# Side-chain substitutions in a nanobody against a family I36 peptidase inhibitor

The target is a Streptomycetaceae protein of peptidase inhibitor family I36, possibly a single domain of it. Its site is built mostly from strands and loops, mixing hydrophobic side chains with polar groups and exposed backbone.

Target sequence: MHGFGYKRAAAAAAATAAGLLLGLAPTSASATSGPIAVDRGDSRCTTAGSLCVFETEWFTGRTALYRDVDTDCVTAPYGILANINMTDRPVTFYKNTDCTGPSTTEPAGNLHSWKSLGPMYSFHA

Starting nanobody (VHH) sequence: DVQLQASGGGSVQAGGSLRLSCVASQNLDEFVSMGWYRQVPGSQRERVALILDIYTAYAGSVEGRFTISRDNAKNSIYLQMNNLKPEDSAVYYCRASHDDDYWGQGTQVTVSS

A model of the two together, with the target as the first chain:
């Protein structure tokens, strides 16, 4: 089990600007790439390493693609009622926008919809 | 009450083919996703193939050899398994999902060298 191999889930991408340091607040950046709005049926939603989240329980509506999903909380662009988790780790979806509250976890390589639970508004791996 | 009945398993020599069938007790359109999983004793159940609307996904170890399909008129999904290898030997389970997961009873596939 090597989840600790991510020494920093939020390392980096924006850190170059913080090199001036004096008066700049540190920027926190998720390693998670996305969202990328995609059309229904986009083949990237079944590609290894991708997470797609869907507005409806039928895997339709607004569809957002993410890659490199890590332990940092991601606020969803809309209420999520379905997902395809082609990443290599479980992804936990939460009712609140800040990865708190009731949750459900999607195993790696799996997919669900959760109409009865209602929409989810944040997630992390 | 959802029931899934898997069949079509059996013994075959390496390089052979089998076709698994899974019959649902209700229209397939009532499910948002369906698929096939497999399990060997002592291991967790692993995804083999998924079908959901126009999306399909396969385990890397079976891609190009296995094909999932559906026939709504027969309330059935299928797994065509070609070029079978000994490591494909497992109990195969069909799954259907809408909110909850529904699983069929397994069908044994045994591939001998």

Numbering is sequential along each chain and follows no antibody scheme. All structures and binding outcomes described here are computed rather than measured.

In the starting design, the first running best, CDR1 meets the target's W58 and F59, CDR2 spans the surface from R40 to L111, and CDR3 reaches W58 and the stretch from L111 to S116. Framework residues contact the target's G109 and N110.

## 1. V32W and L50R

With V32W and L50R, the nanobody is predicted to rank below the running best as a binder. Originally, V32 in CDR1 rests against target W58 and F59, and L50 in CDR2 against target L111. The variant cannot be placed reliably. Added bulk or a charge beside leucine could be responsible, but the substitutions are not separated.

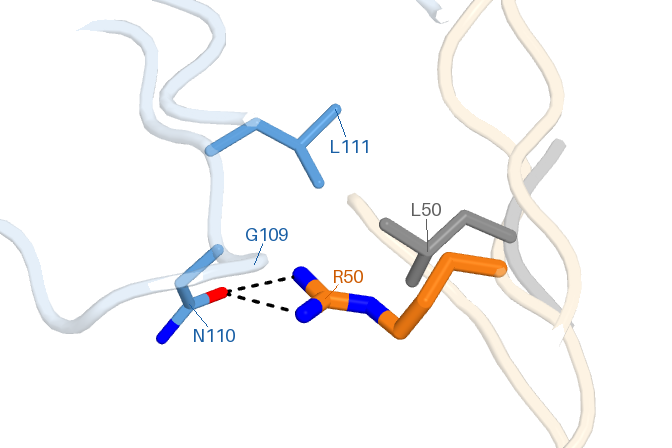
L50R is shown near target G109, N110 and L111, with the old side chain gray, the new one orange and target residues blue. In every panel, a dashed line is a polar contact in that particular model; the text goes by what most predictions agree on, which may be fewer bonds.

## 2. H98G

All told, the H98G variant is predicted to bind the target more weakly. H98 in CDR3 lies against target W58. Glycine removes that ring and loosens the backbone, either of which might explain why no dependable binding arrangement emerges.

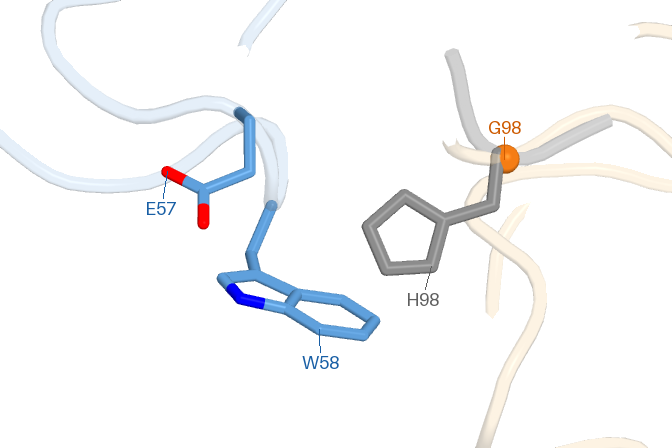
H98G is laid onto the earlier design's pose beside target E57 and W58.

## 3. D99R

One would expect the D99R variant to bind more weakly than the running best. D99 in CDR3 nestles against target K115 and S116, hydrogen bonding to their backbone and to the S116 side chain. The variant's placement is uncertain, but long, positive arginine seems a poor replacement for a compact hydrogen-bond acceptor beside a lysine.

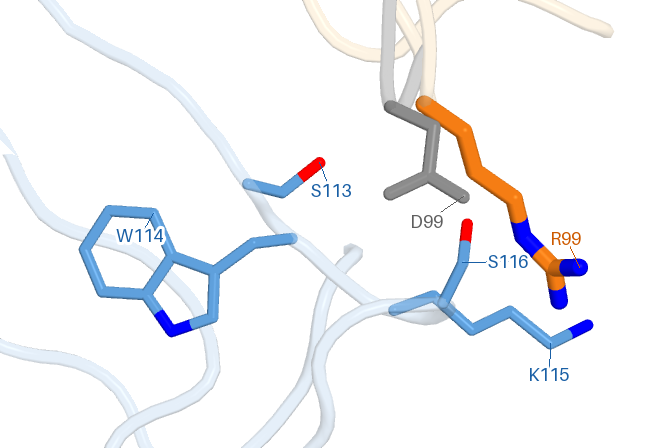
D99R is overlaid on the earlier design's pose with target S113, W114, K115 and S116.

## 4. D101G

When D101G is applied, contact with the target should weaken. D101 in CDR3 hydrogen bonds to target H112, and glycine has no side chain to do so. Without a trustworthy model of the complex, loss of that bond cannot be distinguished from a change in loop shape.

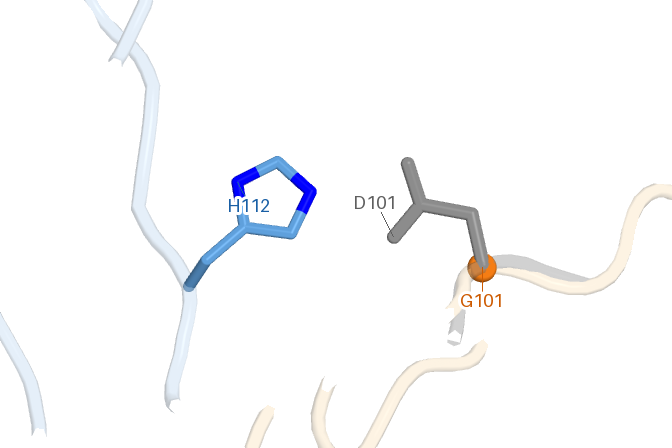
D101G is superimposed on the earlier design's pose next to target H112.

## 5. D99L and D101N

Due to D99L and D101N, the predicted interaction is undermined. Leucine cannot reproduce the side-chain hydrogen bonds of D99 to target K115 and S116, while asparagine keeps the polarity but drops the charge that faces target H112. The new contacts are unresolved, and neither substitution can be blamed alone.

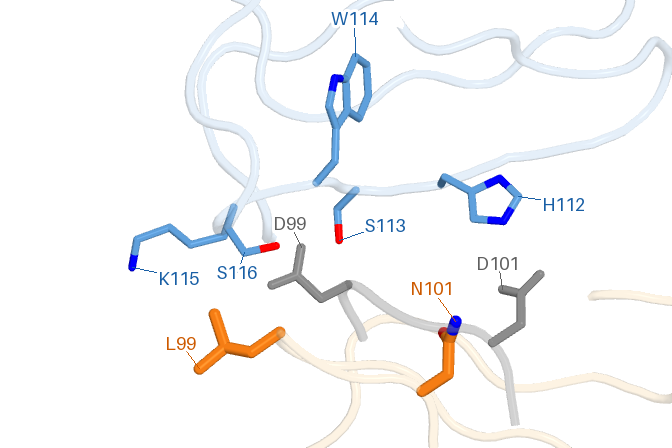
D99L and D101N are shown with target residues H112 through S116.

## 6. A57Y

Versus the running best, the A57Y variant is modelled as an equally good binder. A57 in CDR2 touches target T46, and tyrosine also reaches M86. Elsewhere, binder Y55 leaves target I84, binder R95 loses its hydrogen bond to target H112, and binder D99 loses its packing against target S116. Gains and losses may cancel, and alanine stays.

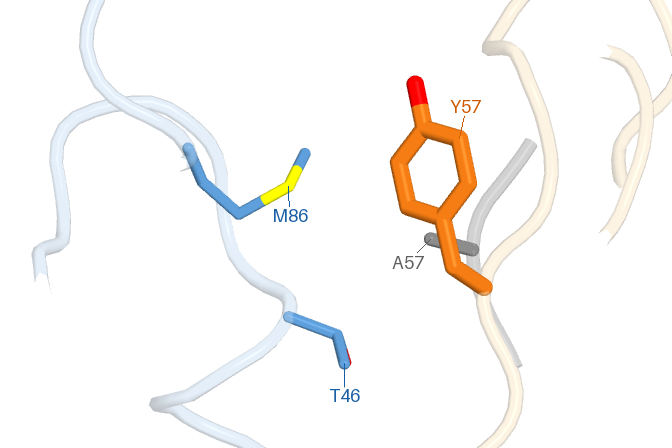
A57Y is shown beside target T46 and M86.

## 7. H98A

With H98A, the nanobody is predicted to rank below the running best as a binder. Alanine is less flexible than glycine, yet it too leaves the complex poorly defined. Together, these variants suggest that the histidine ring itself matters, presumably by covering target W58.

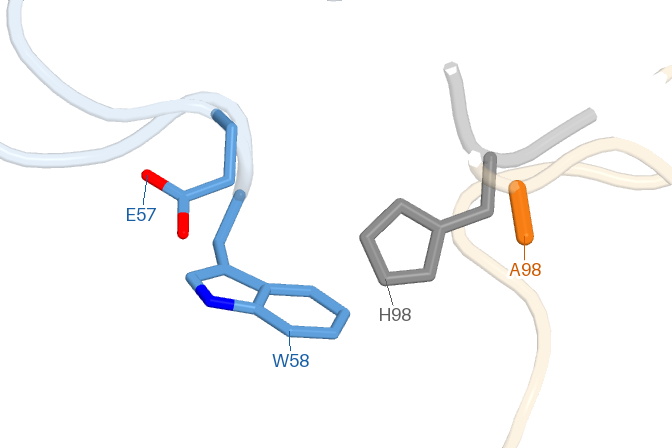
H98A appears with target E57 and W58.

## 8. T56Y

Overall, the T56Y variant is computed to bind more weakly. T56 in CDR2 only grazes target T46, and the tyrosine variant has no reliable placement. The contacts do not explain this result.

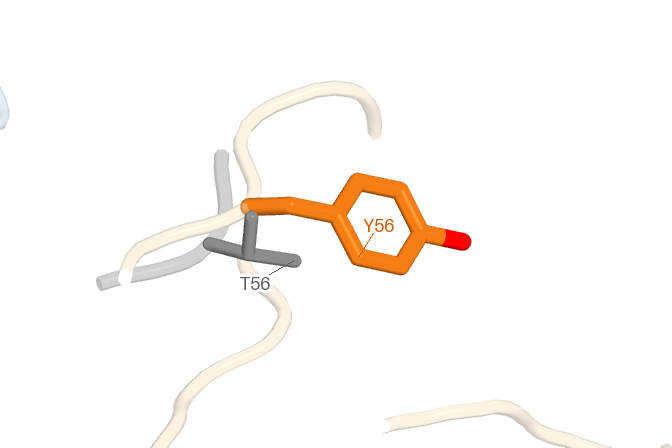
T56Y is shown with no target residue close enough to be drawn.

## 9. L52I

One would expect the L52I variant to bind just as tightly as the running best. L52 in CDR2 sits against target F59 and L111, and isoleucine keeps both while adding I84. This hydrophobic patch apparently accepts either isomer, and the substitution is not carried forward.

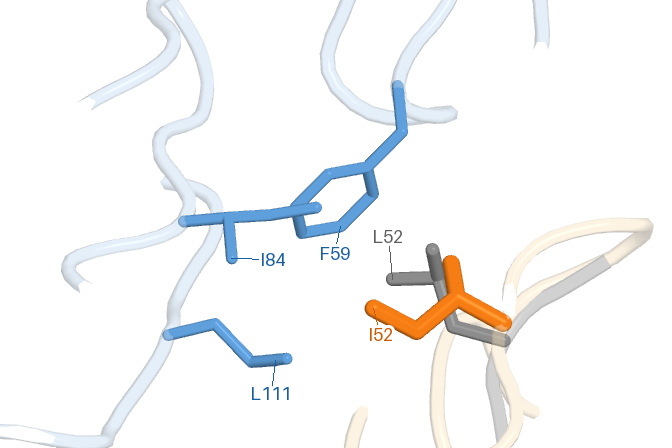
L52I is shown among target F59, I84 and L111.

## 10. D29R and D53L

When D29R and D53L are applied, binding is expected to weaken. D29 in CDR1 merely brushes target W58, whereas D53 in CDR2 forms a salt bridge with target R40 that leucine cannot make. Losing it is a possible cause, but the variant's geometry is uncertain and D29R reverses a charge at the same time.

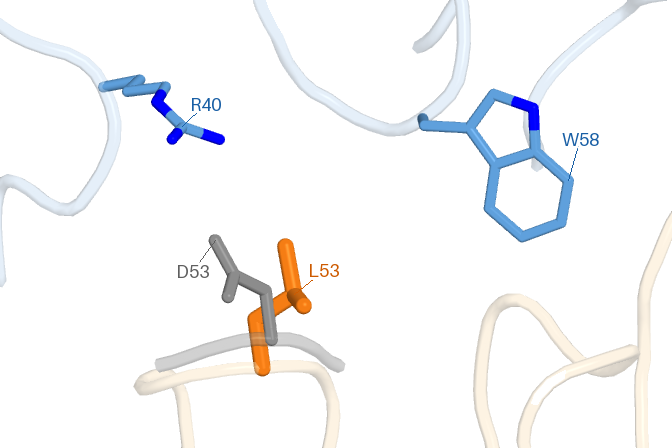
D53L is shown with target R40 and W58.

## 11. A57I

Due to A57I, the modelled interaction is reinforced. Isoleucine keeps the alanine's contact with target T46 and extends to M86 as the nanobody shifts position. Tyrosine also reaches M86 without benefit, so the gain plausibly depends on the fit of a compact, branched side chain. This variant becomes the running best.

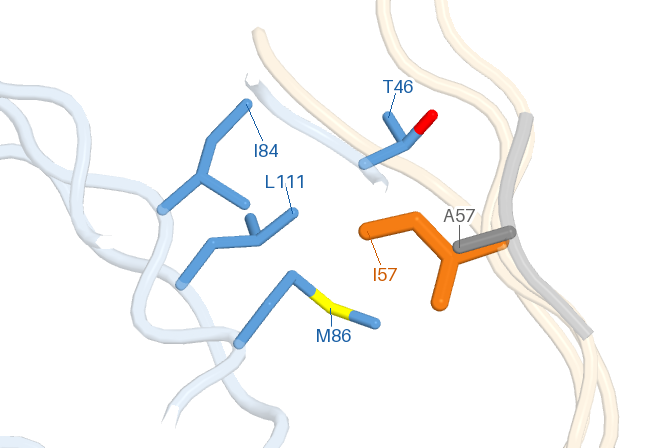
A57I is shown among target T46, I84, M86 and L111.

## 12. D53G

Versus the running best, the D53G variant is predicted to be an equally good binder. The salt bridge to target R40 disappears, glycine makes no lasting contact, and the nanobody moves. Binder Y37 and R95 lose hydrogen bonds to target N110 and the L111 backbone, respectively, and binder D99 loses packing against target S116. The salt bridge thus appears dispensable, making it a doubtful sole explanation for variant 10. D53 is retained.

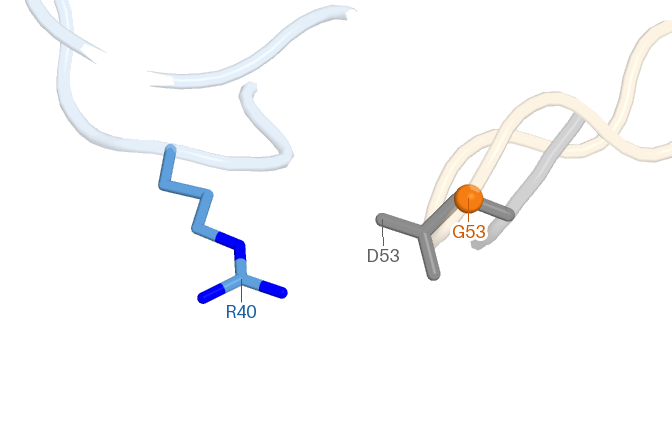
D53G is shown beside target R40.

## 13. I57F

With I57F, the nanobody is expected to rank below the running best as a binder. Phenylalanine keeps target T46 but exchanges M86 for I84 and L111, while the pose changes and binder Y55 loses target I84. As with tyrosine, an aromatic ring seems to suit this position less well than isoleucine, which stays.

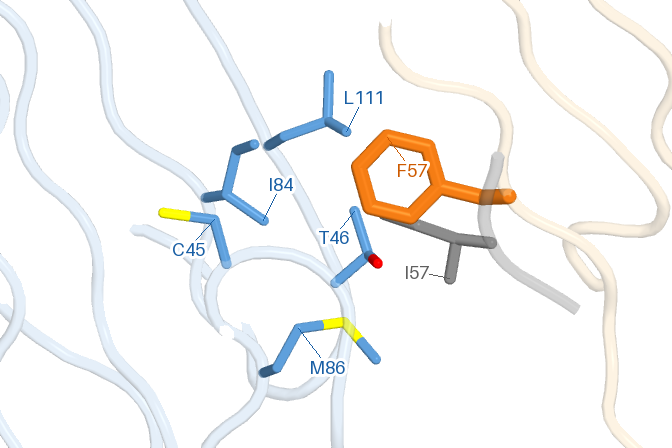
I57F appears with target C45, T46, I84, M86 and L111.

## 14. V32A

All told, the V32A variant is predicted to bind the target more strongly. Alanine meets the same target residues as valine, W58 and F59, with the nanobody repositioned. The smaller side chain may let CDR1 settle more comfortably against these rings, although the contacts alone do not show why. V32A joins A57I in the running best.

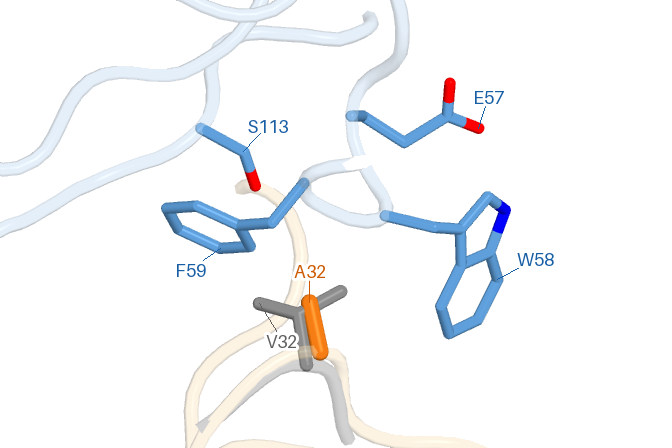
V32A is shown near target E57, W58, F59 and S113.

## 15. L52A and Y55A

One would expect the variant with L52A and Y55A to bind more tightly than the running best. A52 still touches target F59 and L111. Y55, also in CDR2, gives up a hydrogen bond to the target's G41 backbone and packing against G41, C45, T46, F54 and I84, leaving an alanine that only skims T46, I84 and L111.

Elsewhere, binder R47 gains contact with target P107 and a hydrogen bond to the A108 backbone, and binder L50 gains target N110. Binder A32 leaves target F59, while binder Y37 and R95 lose their bonds to target N110 and the L111 backbone. A slimmer CDR2 may allow better seating along the target's P107 to L111 segment. Both substitutions are carried forward, with neither credited individually.

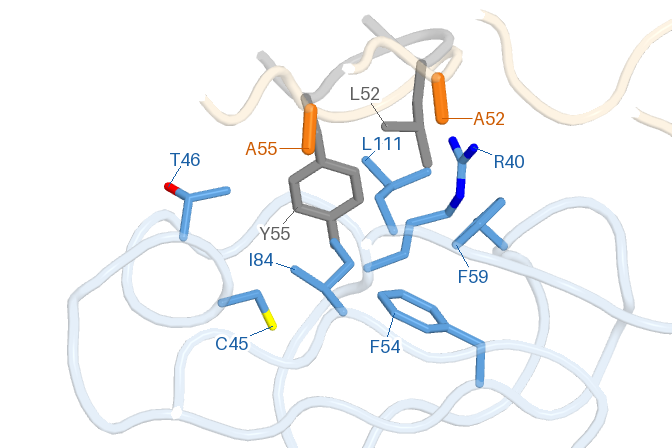
Y55A and L52A are shown with target R40, C45, T46, F54, F59, I84 and L111.

## 16. L50S

When L50S is applied, predicted binding weakens sharply. Leucine lies against target N110 and L111, whereas serine keeps only L111, and binder A52 loses its own contact with that residue. Binder Y37 regains its hydrogen bond to target N110, but this does not compensate. A small polar side chain probably covers this strand too poorly.

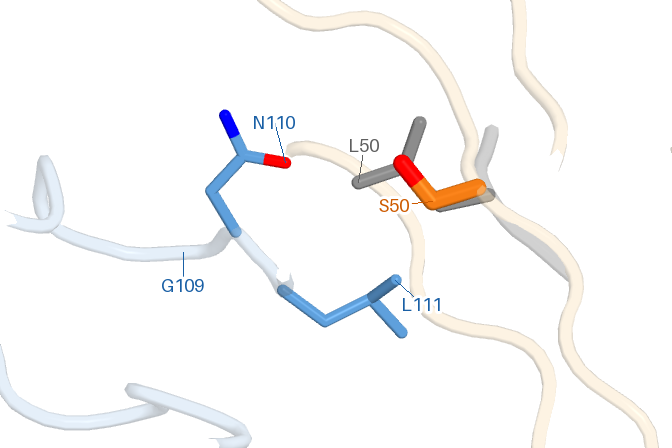
L50S is shown beside target G109, N110 and L111.

## 17. I51N and I57P

Due to I51N and I57P, the modelled interaction is severely undermined. I51 in CDR2 has only marginal contact with target L111, and asparagine has no steady partner. I57 by now touches target T46, M86, N110 and L111, of which proline keeps T46 and M86.

The contacts that binder R47 and L50 gain in variant 15 vanish, although binder Y37, R95 and D101 recover hydrogen bonds to the target. Proline may distort the backbone, or asparagine may disturb the nanobody's internal packing, but their effects cannot be separated.

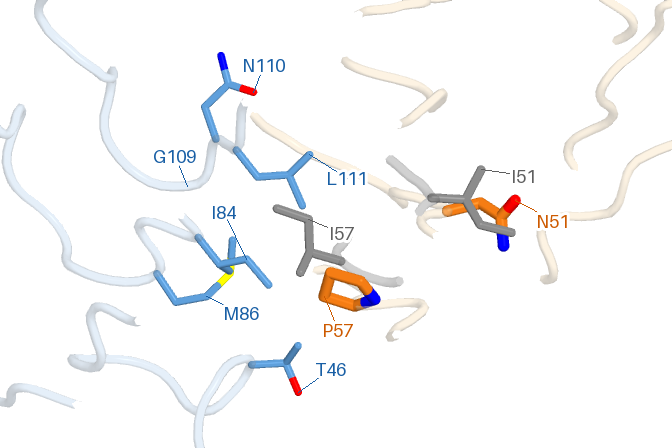
I57P and I51N appear with target T46, I84, M86, G109, N110 and L111.

## 18. E30Y and L50N

Versus the running best, the variant with E30Y and L50N is expected to be a much weaker binder. Position 30 in CDR1 scarcely reaches target W58 with either side chain. N50 keeps target L111 but loses N110, as serine does. That resemblance points toward position 50, though E30Y may contribute.

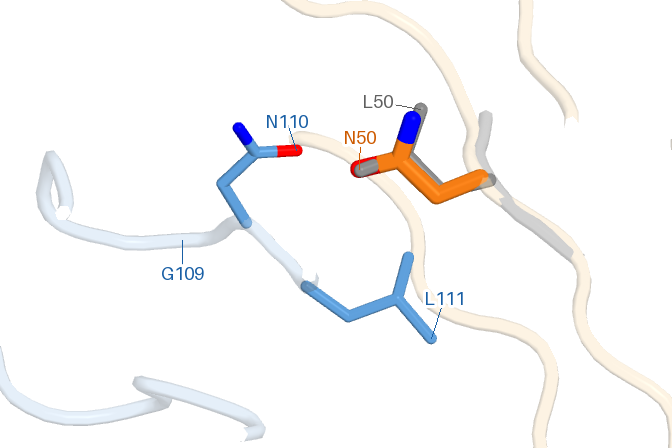
L50N is shown next to target G109, N110 and L111.

## 19. A32V and A52L

With A32V and A52L, the nanobody is predicted to rank below the running best as a binder. Both restore starting residues: V32 touches target F59 as well as W58, and L52 meets target F59 and L111, as alanine does. The hydrogen bonds of binder Y37 and R95 to target N110 and L111 return. However, binder R47 trades its contacts with target P107 and A108 for packing against G109, and binder L50 loses target N110. The newer seating therefore seems to need a small residue at one or both positions, since Y55A does not sustain it without them.

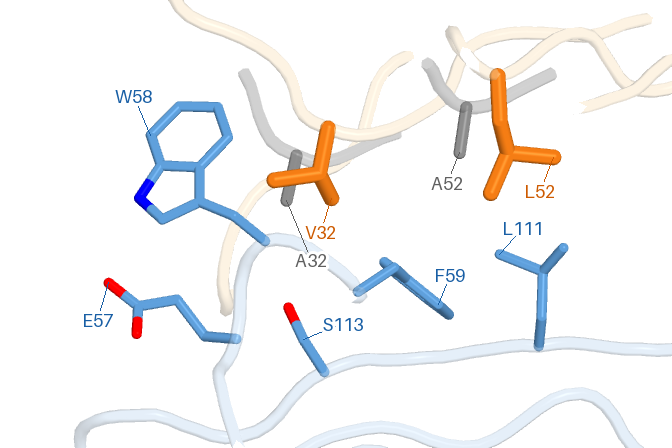
A32V and A52L are shown with target E57, W58, F59, L111 and S113.

## The final design and what the target favors

The best design overall is variant 15, which carries V32A, L52A, Y55A and A57I. It is predicted to bind far better than the starting nanobody, and its interface is modelled with confidence.

Final sequence: DVQLQASGGGSVQAGGSLRLSCVASQNLDEFASMGWYRQVPGSQRERVALIADIATIYAGSVEGRFTISRDNAKNSIYLQMNNLKPEDSAVYYCRASHDDDYWGQGTQVTVSS

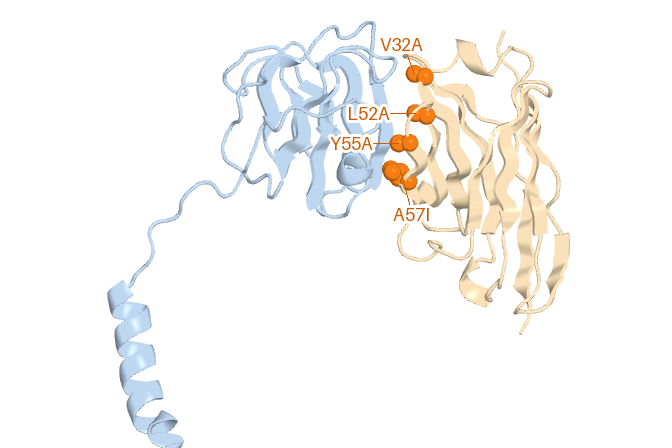
The whole final complex is shown with the target pale blue, the binder pale orange and the side chains that differ from the start as orange spheres.

The predictions favor medium-sized aliphatic side chains on the binder at L50, over target N110 and L111, and at I57, which also reaches target T46 and M86. Around them they favor small residues, with alanine at 32 and, tested as a pair, at 52 and 55. In this arrangement, binder R47 hydrogen bonds to the backbone of target A108 and G109, and binder I54 lies against target R40, F54 and F59, though neither position is varied. In CDR3, the predictions favor keeping H98 against target W58 and D99 against target K115 and S116. Binder D101 is preferred to glycine in the starting design, whereas the salt bridge from binder D53 appears optional.

The predictions disfavor a small polar residue at binder position 50, phenylalanine in place of I57, tyrosine at 56, removal of the ring at 98 and arginine at 99. Several variants recover hydrogen bonds and are still predicted to bind more weakly, so this target appears to reward well-fitted hydrophobic side chains with small neighbors more than additional polar contacts.